# Tuning a minibinder against a Treponema nucleotidyltransferase domain protein

The starting design is an 82-residue minibinder that lays two helices against a polymerase beta nucleotidyltransferase domain-containing protein from Treponema. All structures and binding outcomes here are computed predictions, not measurements.

Target: MDFGLTESQKKILIGILQKYIKSGEGIVFGSRAMGTNTERSDIDIALKNVEFFSPYSLGDLIDEIAESDFPYLADVLIYEDITNPALKEHIDMVGKRLVT

Starting binder: SPSLEEILQDRLDELRAYRDRRRRAYRRRRARRRAGEGPPPPPPPEPPPDADLLNPAVYSRRNAERAAEVDALEAALALLRQ

The two are predicted to dock like this:
Amino acid sequence: MDFGLTESQKKILIGILQKYIKSGEGIVFGSRAMGTNTERSDIDIALKNVEFFSPYSLGDLIDEIAESDFPYLADVLIYEDITNPALKEHIDMVGKRLVT
Amino acid sequence: SPSLEEILQDRLDELRAYRDRRRRAYRRRRARRRAGEGPPPPPPPEPPPDADLLNPAVYSRRNAERAAEVDALEAALALLRQ
């Protein structure tokens, strides 16, 4: 699944995730998971069952993406921190693993 | 008083405007980095952050909630306009 990304763009994102995340999975949701995205749509990623390599945080990961060559806005959140039931249901229903 | 359609459209316009400001700020910052220029200038004023928005996890979650709300408003407006 390419989520409307080029292979180079996908490699940038995955490489950064692998640097920061010891275990868990990245789940793409929103328009890029549903296939309704435009070329320049944001990418939405939920990290499920995530453990970061010490001493990294979600903020460090977000900062690294923002300073990279990734061309689109990326919103990254922790799945287990979600309290909004509509958002959680959306992710559960349409979410697709970034790496299969 | 405004119609339901007008209320939903106004909210959608607000959320799209915020998303567009975030996108423009990101593109400008990225373009400056690729050109080898120094740190970007401060972004234009955004809505004041809540205390929760200082936490990166909360900030990202609230942005994802806004994106989901855009999708829901688009669907609702499409139904009203059938």
């Amino acid at each position: 699944m390419d989520f409307g990304l080029t292979e180079s763009q996908k490699k940038i994102l995955i490489g950064i995730l692998q640097k920061y995340i010891k275990s868990g999975e990245g789940i793409v949701f929103g328009s890029r998971a549903m296939g309704t995205n435009t070329e320049r749509s944001d990418i939405d990623i939920a990290l499920k069952n995530v453990e970061f390599f010490s001493p990294y945080s979600l903020g460090d990961l977000i900062d690294e993406i923002a300073e990279s060559d990734f061309p689109y806005l990326a919103d990254v959140l922790i799945y287990e921190d979600i309290t909004n039931p509509a958002l959680k249901e959306h992710i559960d229903m349409v979410g697709k693993r970034l790496v299969t | 008083s405004p119609s339901l359609e007008e209320i939903l459209q106004d909210r959608l316009d607000e959320l799209r405007a915020y998303r567009d400001r975030r996108r423009r700020a990101y593109r400008r910052r990225r373009a400056r980095r690729r050109a080898g220029e120094g740190p970007p200038p401060p972004p234009p004023p955004e809505p004041p952050p809540d205390a929760d928005l200082l936490n990166p996890a909360v900030y990202s979650r609230r942005n994802a909630e806004r994106a989901a709300e855009v999708d829901a408003l688009e669907a609702a407006l499409a139904l009203l306009r059938q």

The binder's first helix presents arginines to the target's acidic Asp42, Glu67, Asp69 and Asp75, and rests Tyr26 on the target loop around Pro71. Its second helix meets largely nonpolar surface, including the target's Phe29, Val76, Leu77 and Leu87.

Each variant makes one binder mutation in the baseline, the best design so far.

## Variant 1

Q: Binder Arg33, on the first helix, forms a salt bridge with target Glu67 and hydrogen bonds to the backbone of Ala66, Glu67 and Ser68. Does asparagine in place of Arg33 improve binding?

A: No, predicted binding is far worse, with no reliable pose. Asparagine probably lacks the necessary reach and charge.

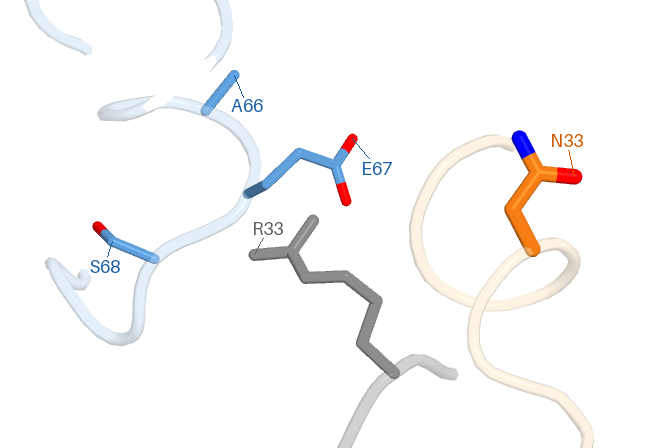
Asparagine (orange) in place of Arg33 (gray), overlaid on the baseline pose beside target Ala66, Glu67 and Ser68 (blue). Throughout, dashed lines are the polar contacts of just the one model drawn; the discussion ignores those that don't recur across predictions.

## Variant 2

Q: With alanine in place of that same Arg33, is binding increased, decreased or unchanged?

A: Greatly decreased in the prediction, and the binder's placement is uncertain. A methyl group cannot supply arginine's polar contacts, which likely matter here.

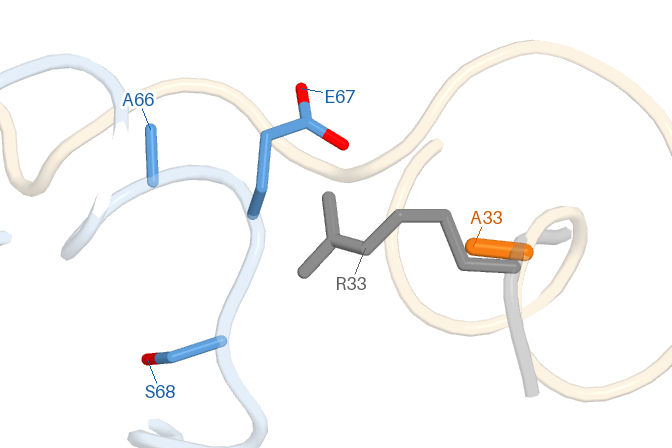
Alanine in place of Arg33, overlaid on the baseline pose beside target Ala66, Glu67 and Ser68.

## Variant 3

Q: Binder Arg23, on the first helix, pairs with target Asp42. Could glutamine in place of Arg23 give the target a stronger partner?

A: No, a weaker one is predicted, without a dependable pose. Losing a charge pairing is the likely cost.

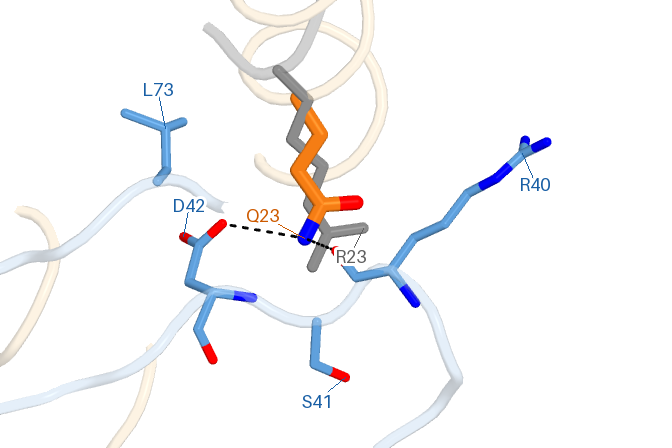
Glutamine in place of Arg23, with target Arg40, Ser41, Asp42 and Leu73.

## Variant 4

Q: If built, would a variant with tyrosine in place of Arg23, the partner of target Asp42, beat the baseline?

A: Probably not; it is predicted to fall far short, with no clear binding arrangement. Tyrosine also forfeits the salt bridge, and its ring may fit poorly.

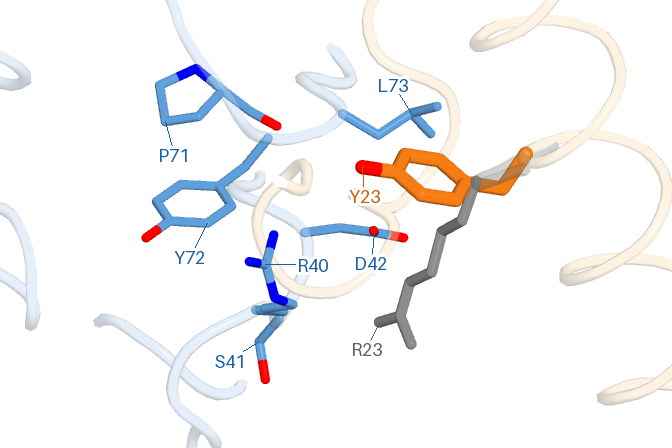
Tyrosine in place of Arg23, overlaid on the baseline pose near target Arg40, Asp42 and Leu73.

## Variant 5

Q: Binder Ser60, on the second helix, hydrogen bonds to the target's Val76 backbone and touches Val76 and Leu77. Does leucine in place of Ser60 compromise recognition?

A: Yes, predicted recognition suffers badly, and the pose is unresolved. Leucine's side chain cannot make that bond and may crowd the site.

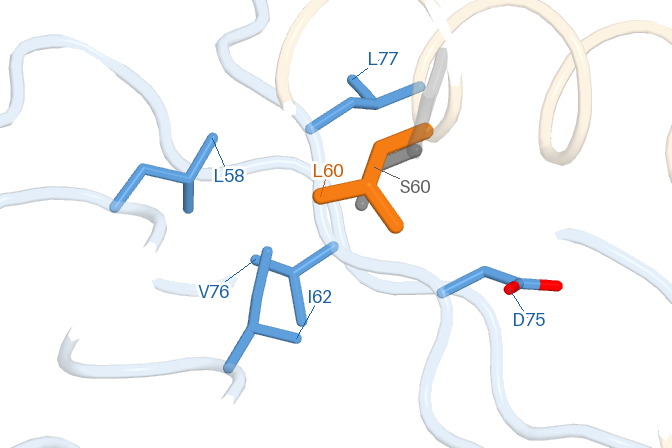
Leucine in place of Ser60, with target Leu58, Ile62, Val76 and Leu77.

## Variant 6

Q: Is the effect on affinity of asparagine in place of Ser60, beside target Val76, positive, negative or null?

A: Negative, as modelled, with no trustworthy pose. Polarity alone seems insufficient; serine's short reach may suit the backbone hydrogen bond.

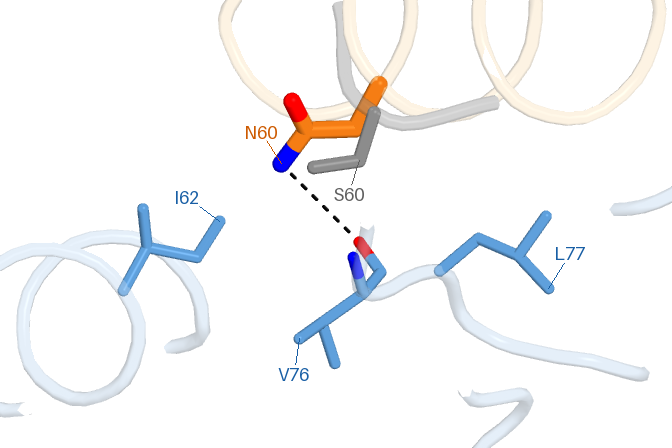
Asparagine in place of Ser60, with target Ile62, Val76 and Leu77.

## Variant 7

Q: Binder Tyr26 lies against target Ala66, Pro71, Tyr72 and Leu73 and hydrogen bonds to the Phe70 backbone. Does phenylalanine in place of Tyr26 improve binding?

A: Yes, predicted binding improves greatly, and this becomes the baseline. The ring still meets target Pro71, Tyr72 and Leu73, but loses the hydrogen bond and the Ala66 contact. Contacts alone do not explain the gain; perhaps the hydroxyl's bond does not repay the cost of shedding water.

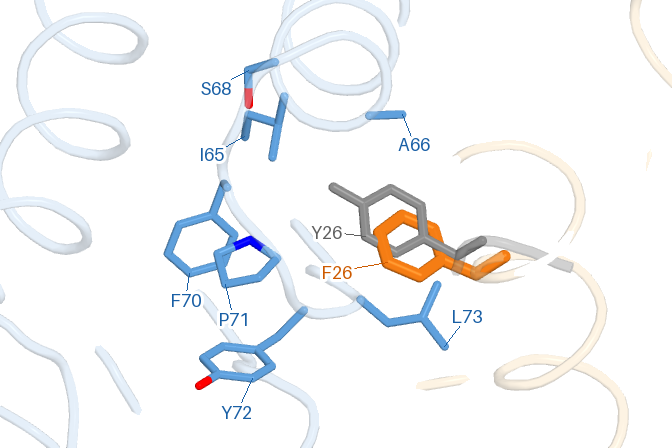
Phenylalanine in place of Tyr26, with target Ala66, Phe70, Pro71, Tyr72 and Leu73.

## Variant 8

Q: Binder Asp71, on the second helix, only grazes target Gly30, Ser31 and Met34. With isoleucine in place of Asp71, is binding increased, decreased or unchanged?

A: Increased, by prediction, so Ile71 joins Phe26 in the baseline. It settles against target Gly30 and Met34, a patch that probably suits hydrocarbon better than charge. Elsewhere, binder Pro56 and Ala57 gain contact with target Ile62 and Leu58, respectively.

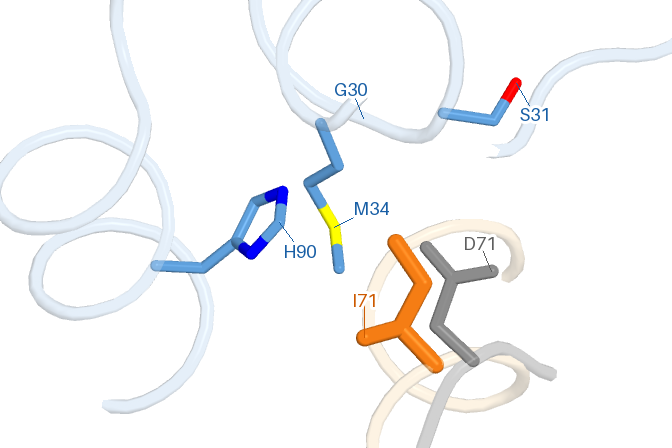
Isoleucine in place of Asp71, with target Gly30, Ser31, Met34 and His90.

## Variant 9

Q: Binder Ala64, on the second helix, touches target Phe29 and Leu87. Could glutamate in place of Ala64 make a stronger partner?

A: No, a much weaker one is expected, and no convincing pose emerges. A larger, charged group probably sits badly against these hydrophobic residues.

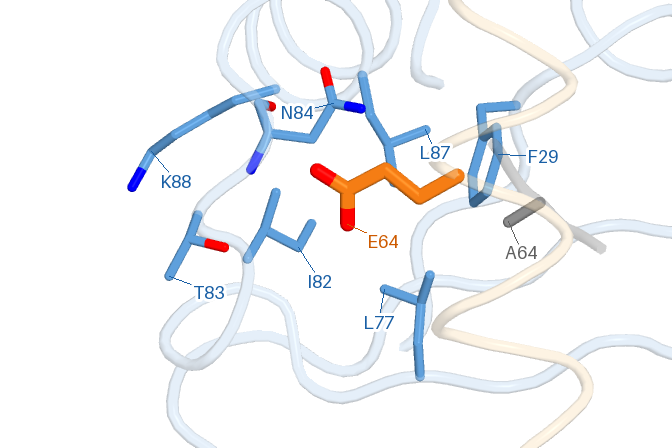
Glutamate in place of Ala64, overlaid on the baseline pose near target Phe29, Leu77 and Leu87.

## Variant 10

Q: Binder Arg22, on the first helix, leans on target Leu73 and forms a salt bridge with Asp75. Would alanine in place of Arg22 beat the baseline?

A: Probably not; predicted binding falls far short and the docking is uncertain. Truncation likely sacrifices both packing and charge pairing.

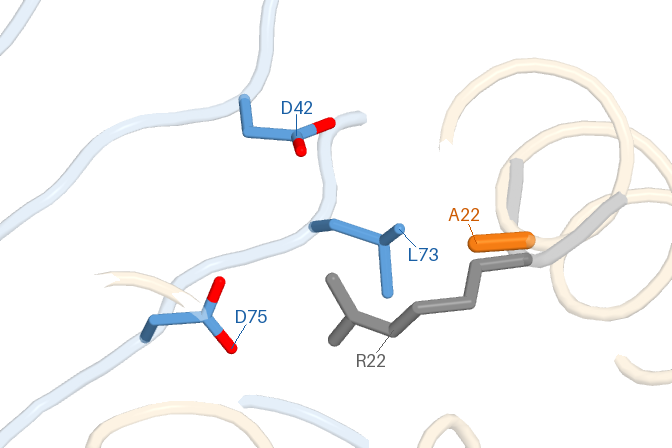
Alanine in place of Arg22, overlaid on the baseline pose near target Asp42, Leu73 and Asp75.

## Variant 11

Q: Binder Phe26 covers target Pro71, Tyr72 and Leu73. Does leucine in place of Phe26 compromise recognition?

A: Yes, severely in the prediction. Leucine keeps target Tyr72 and Leu73 but misses Pro71. Binder Arg30 also leaves Pro71 and shifts its backbone hydrogen bond from target Asp69 to Ser68. Binder Arg33 loses its bond to target Ala66, while binder Arg29 gains a salt bridge with target Glu67. The flat ring may help seat this whole stretch.

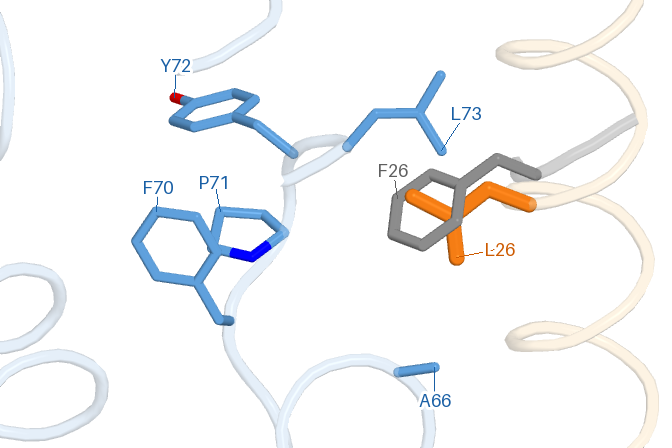
Leucine in place of Phe26, with target Pro71, Tyr72 and Leu73.

## Variant 12

Q: Binder Ala68, on the second helix, contacts target His90. Is the effect on affinity of valine in place of Ala68 positive, negative or null?

A: Positive, as computed, and Val68 enters the baseline. It retains target His90 and adds Phe29 and Leu87, apparently filling spare hydrophobic space.

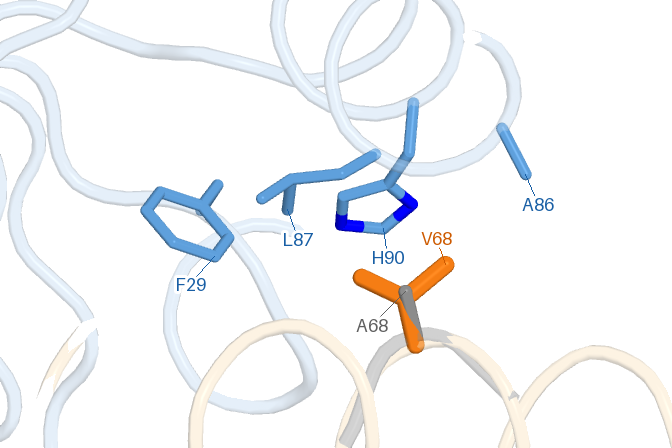
Valine in place of Ala68, with target Phe29, Ala86, Leu87 and His90.

## Variant 13

Q: Does asparagine in place of Val68, amid target Phe29, Leu87 and His90, improve binding?

A: No, modelled binding is far worse. Asparagine keeps target Leu87 and His90 but loses Phe29, and binder Ile71 parts from target Gly30. An amide likely matches this nonpolar patch poorly.

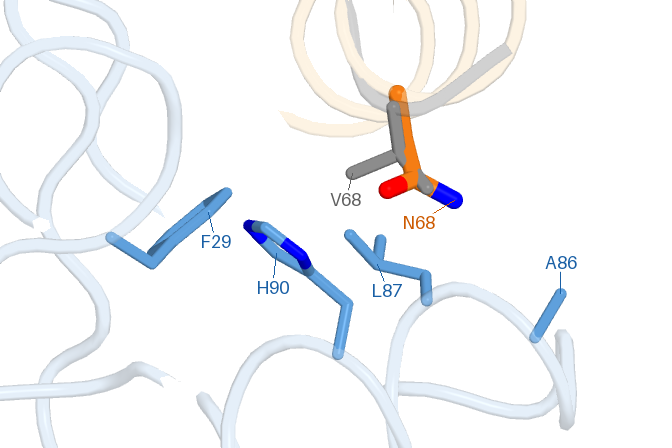
Asparagine in place of Val68, with target Phe29, Ala86, Leu87 and His90.

## Variant 14

Q: With valine in place of Phe26, which spans target Pro71 to Leu73, is binding increased, decreased or unchanged?

A: Decreased, in the prediction. Valine reaches only target Leu73, which binder Arg23 now also touches, and binder Val68 loses target Leu87. The missing ring probably matters, though the contacts do not explain why valine costs less than leucine.

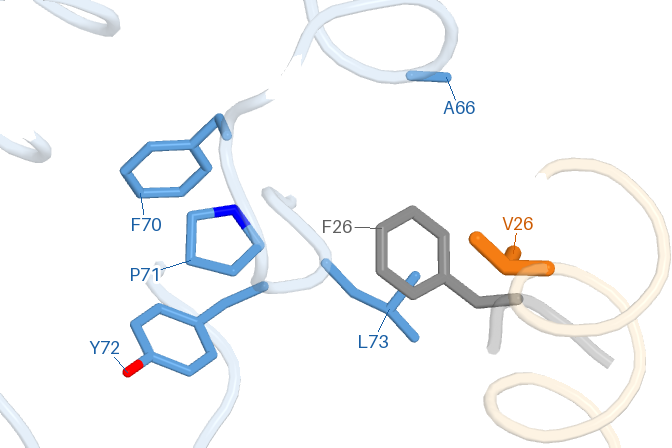
Valine in place of Phe26, with target Pro71, Tyr72 and Leu73.

## Variant 15

Q: Binder Asn63, on the second helix, just brushes target Asp75. Could arginine in place of Asn63 give the target a stronger partner?

A: No, a weaker one is predicted. Arg63 forms a salt bridge with target Asp75, but binder Arg22 loses its own, suggesting competition. Binder Val68 also loses target Phe29, although binder Arg23 and Arg27 pick up target Ser41 and Arg40, respectively.

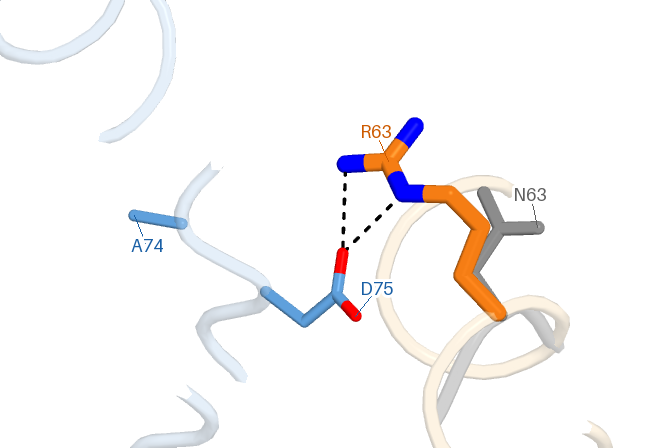
Arginine in place of Asn63, with target Ala74 and Asp75.

## Variant 16

Q: If built, would a variant with glutamate in place of Arg23, which pairs with target Asp42, beat the baseline?

A: Probably not; they are predicted to be about even, and Arg23 stays. Glu23 forms a salt bridge with target Arg40, which binder Arg27 now also contacts. This loop offers both charges, plausibly explaining why either sign works while neutral glutamine and tyrosine fare worse.

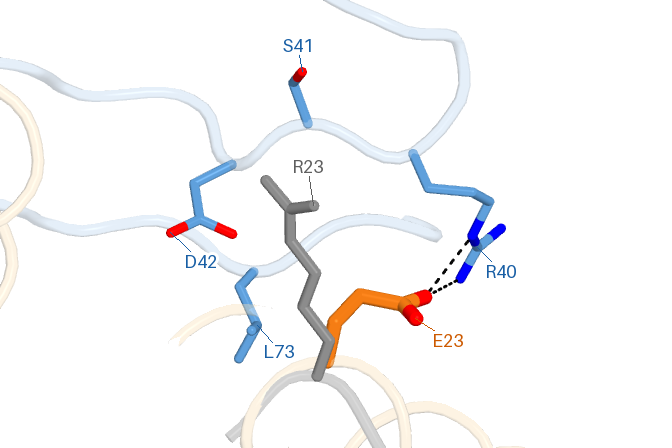
Glutamate in place of Arg23, with target Arg40, Ser41, Asp42 and Leu73.

## Variant 17

Q: Binder Arg33 now rests on target Glu67 and hydrogen bonds to the Ser68 backbone. Does tyrosine in place of Arg33 compromise recognition?

A: Yes, predicted recognition drops sharply, leaving the pose in doubt. Bulk apparently cannot substitute for arginine's flexible, positively charged hydrogen bond donor.

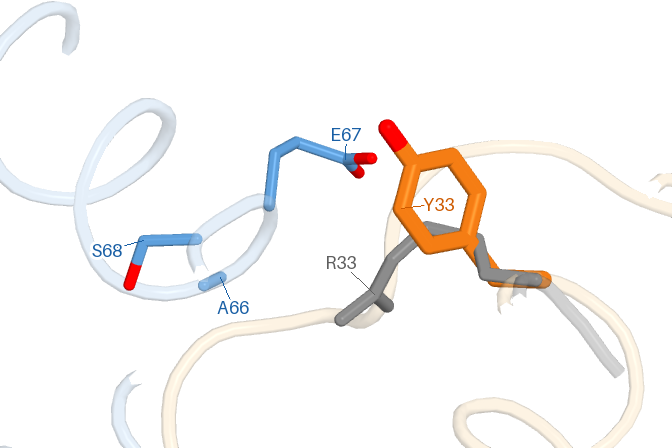
Tyrosine in place of Arg33, overlaid on the baseline pose beside target Ala66, Glu67 and Ser68.

## What this target wants

The best design carries Phe26, Val68 and Ile71. It is predicted to bind far better than the start, with a confidently modelled interface.

Final binder: SPSLEEILQDRLDELRAYRDRRRRAFRRRRARRRAGEGPPPPPPPEPPPDADLLNPAVYSRRNAERAVEVIALEAALALLRQ

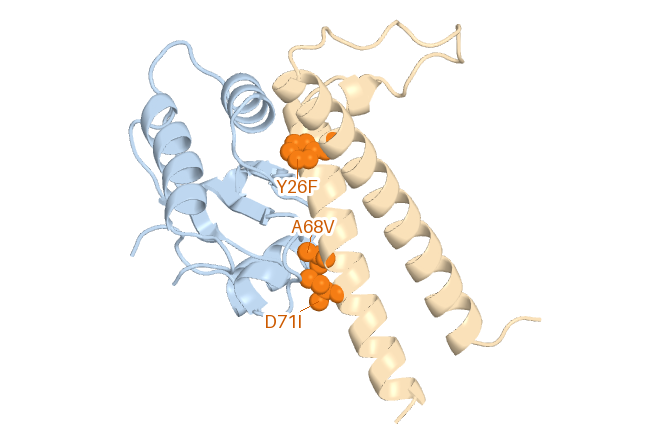
The final complex, with the target pale blue, the binder pale orange and the mutated side chains as orange spheres.

On the binder's first helix, the predictions favor phenylalanine at 26 against target Pro71 to Leu73, arginine at 22 for target Asp75, and arginine at 33 beside target Glu67 and Ser68. Position 23 appears to need a charge, with arginine and glutamate both serving.

On the second helix, they favor small residues at 60 and 64: serine for the target's Val76 backbone and alanine against its Phe29. Branched hydrophobic residues do well farther along, with valine at 68 meeting target Phe29, Leu87 and His90, and isoleucine at 71 meeting target Gly30 and Met34.

The predictions argue against removing binder Arg22 or Arg33, neutralizing position 23, trading the ring at 26 for an aliphatic chain, enlarging Ser60, putting polar groups at 64 or 68, or adding a rival arginine at 63.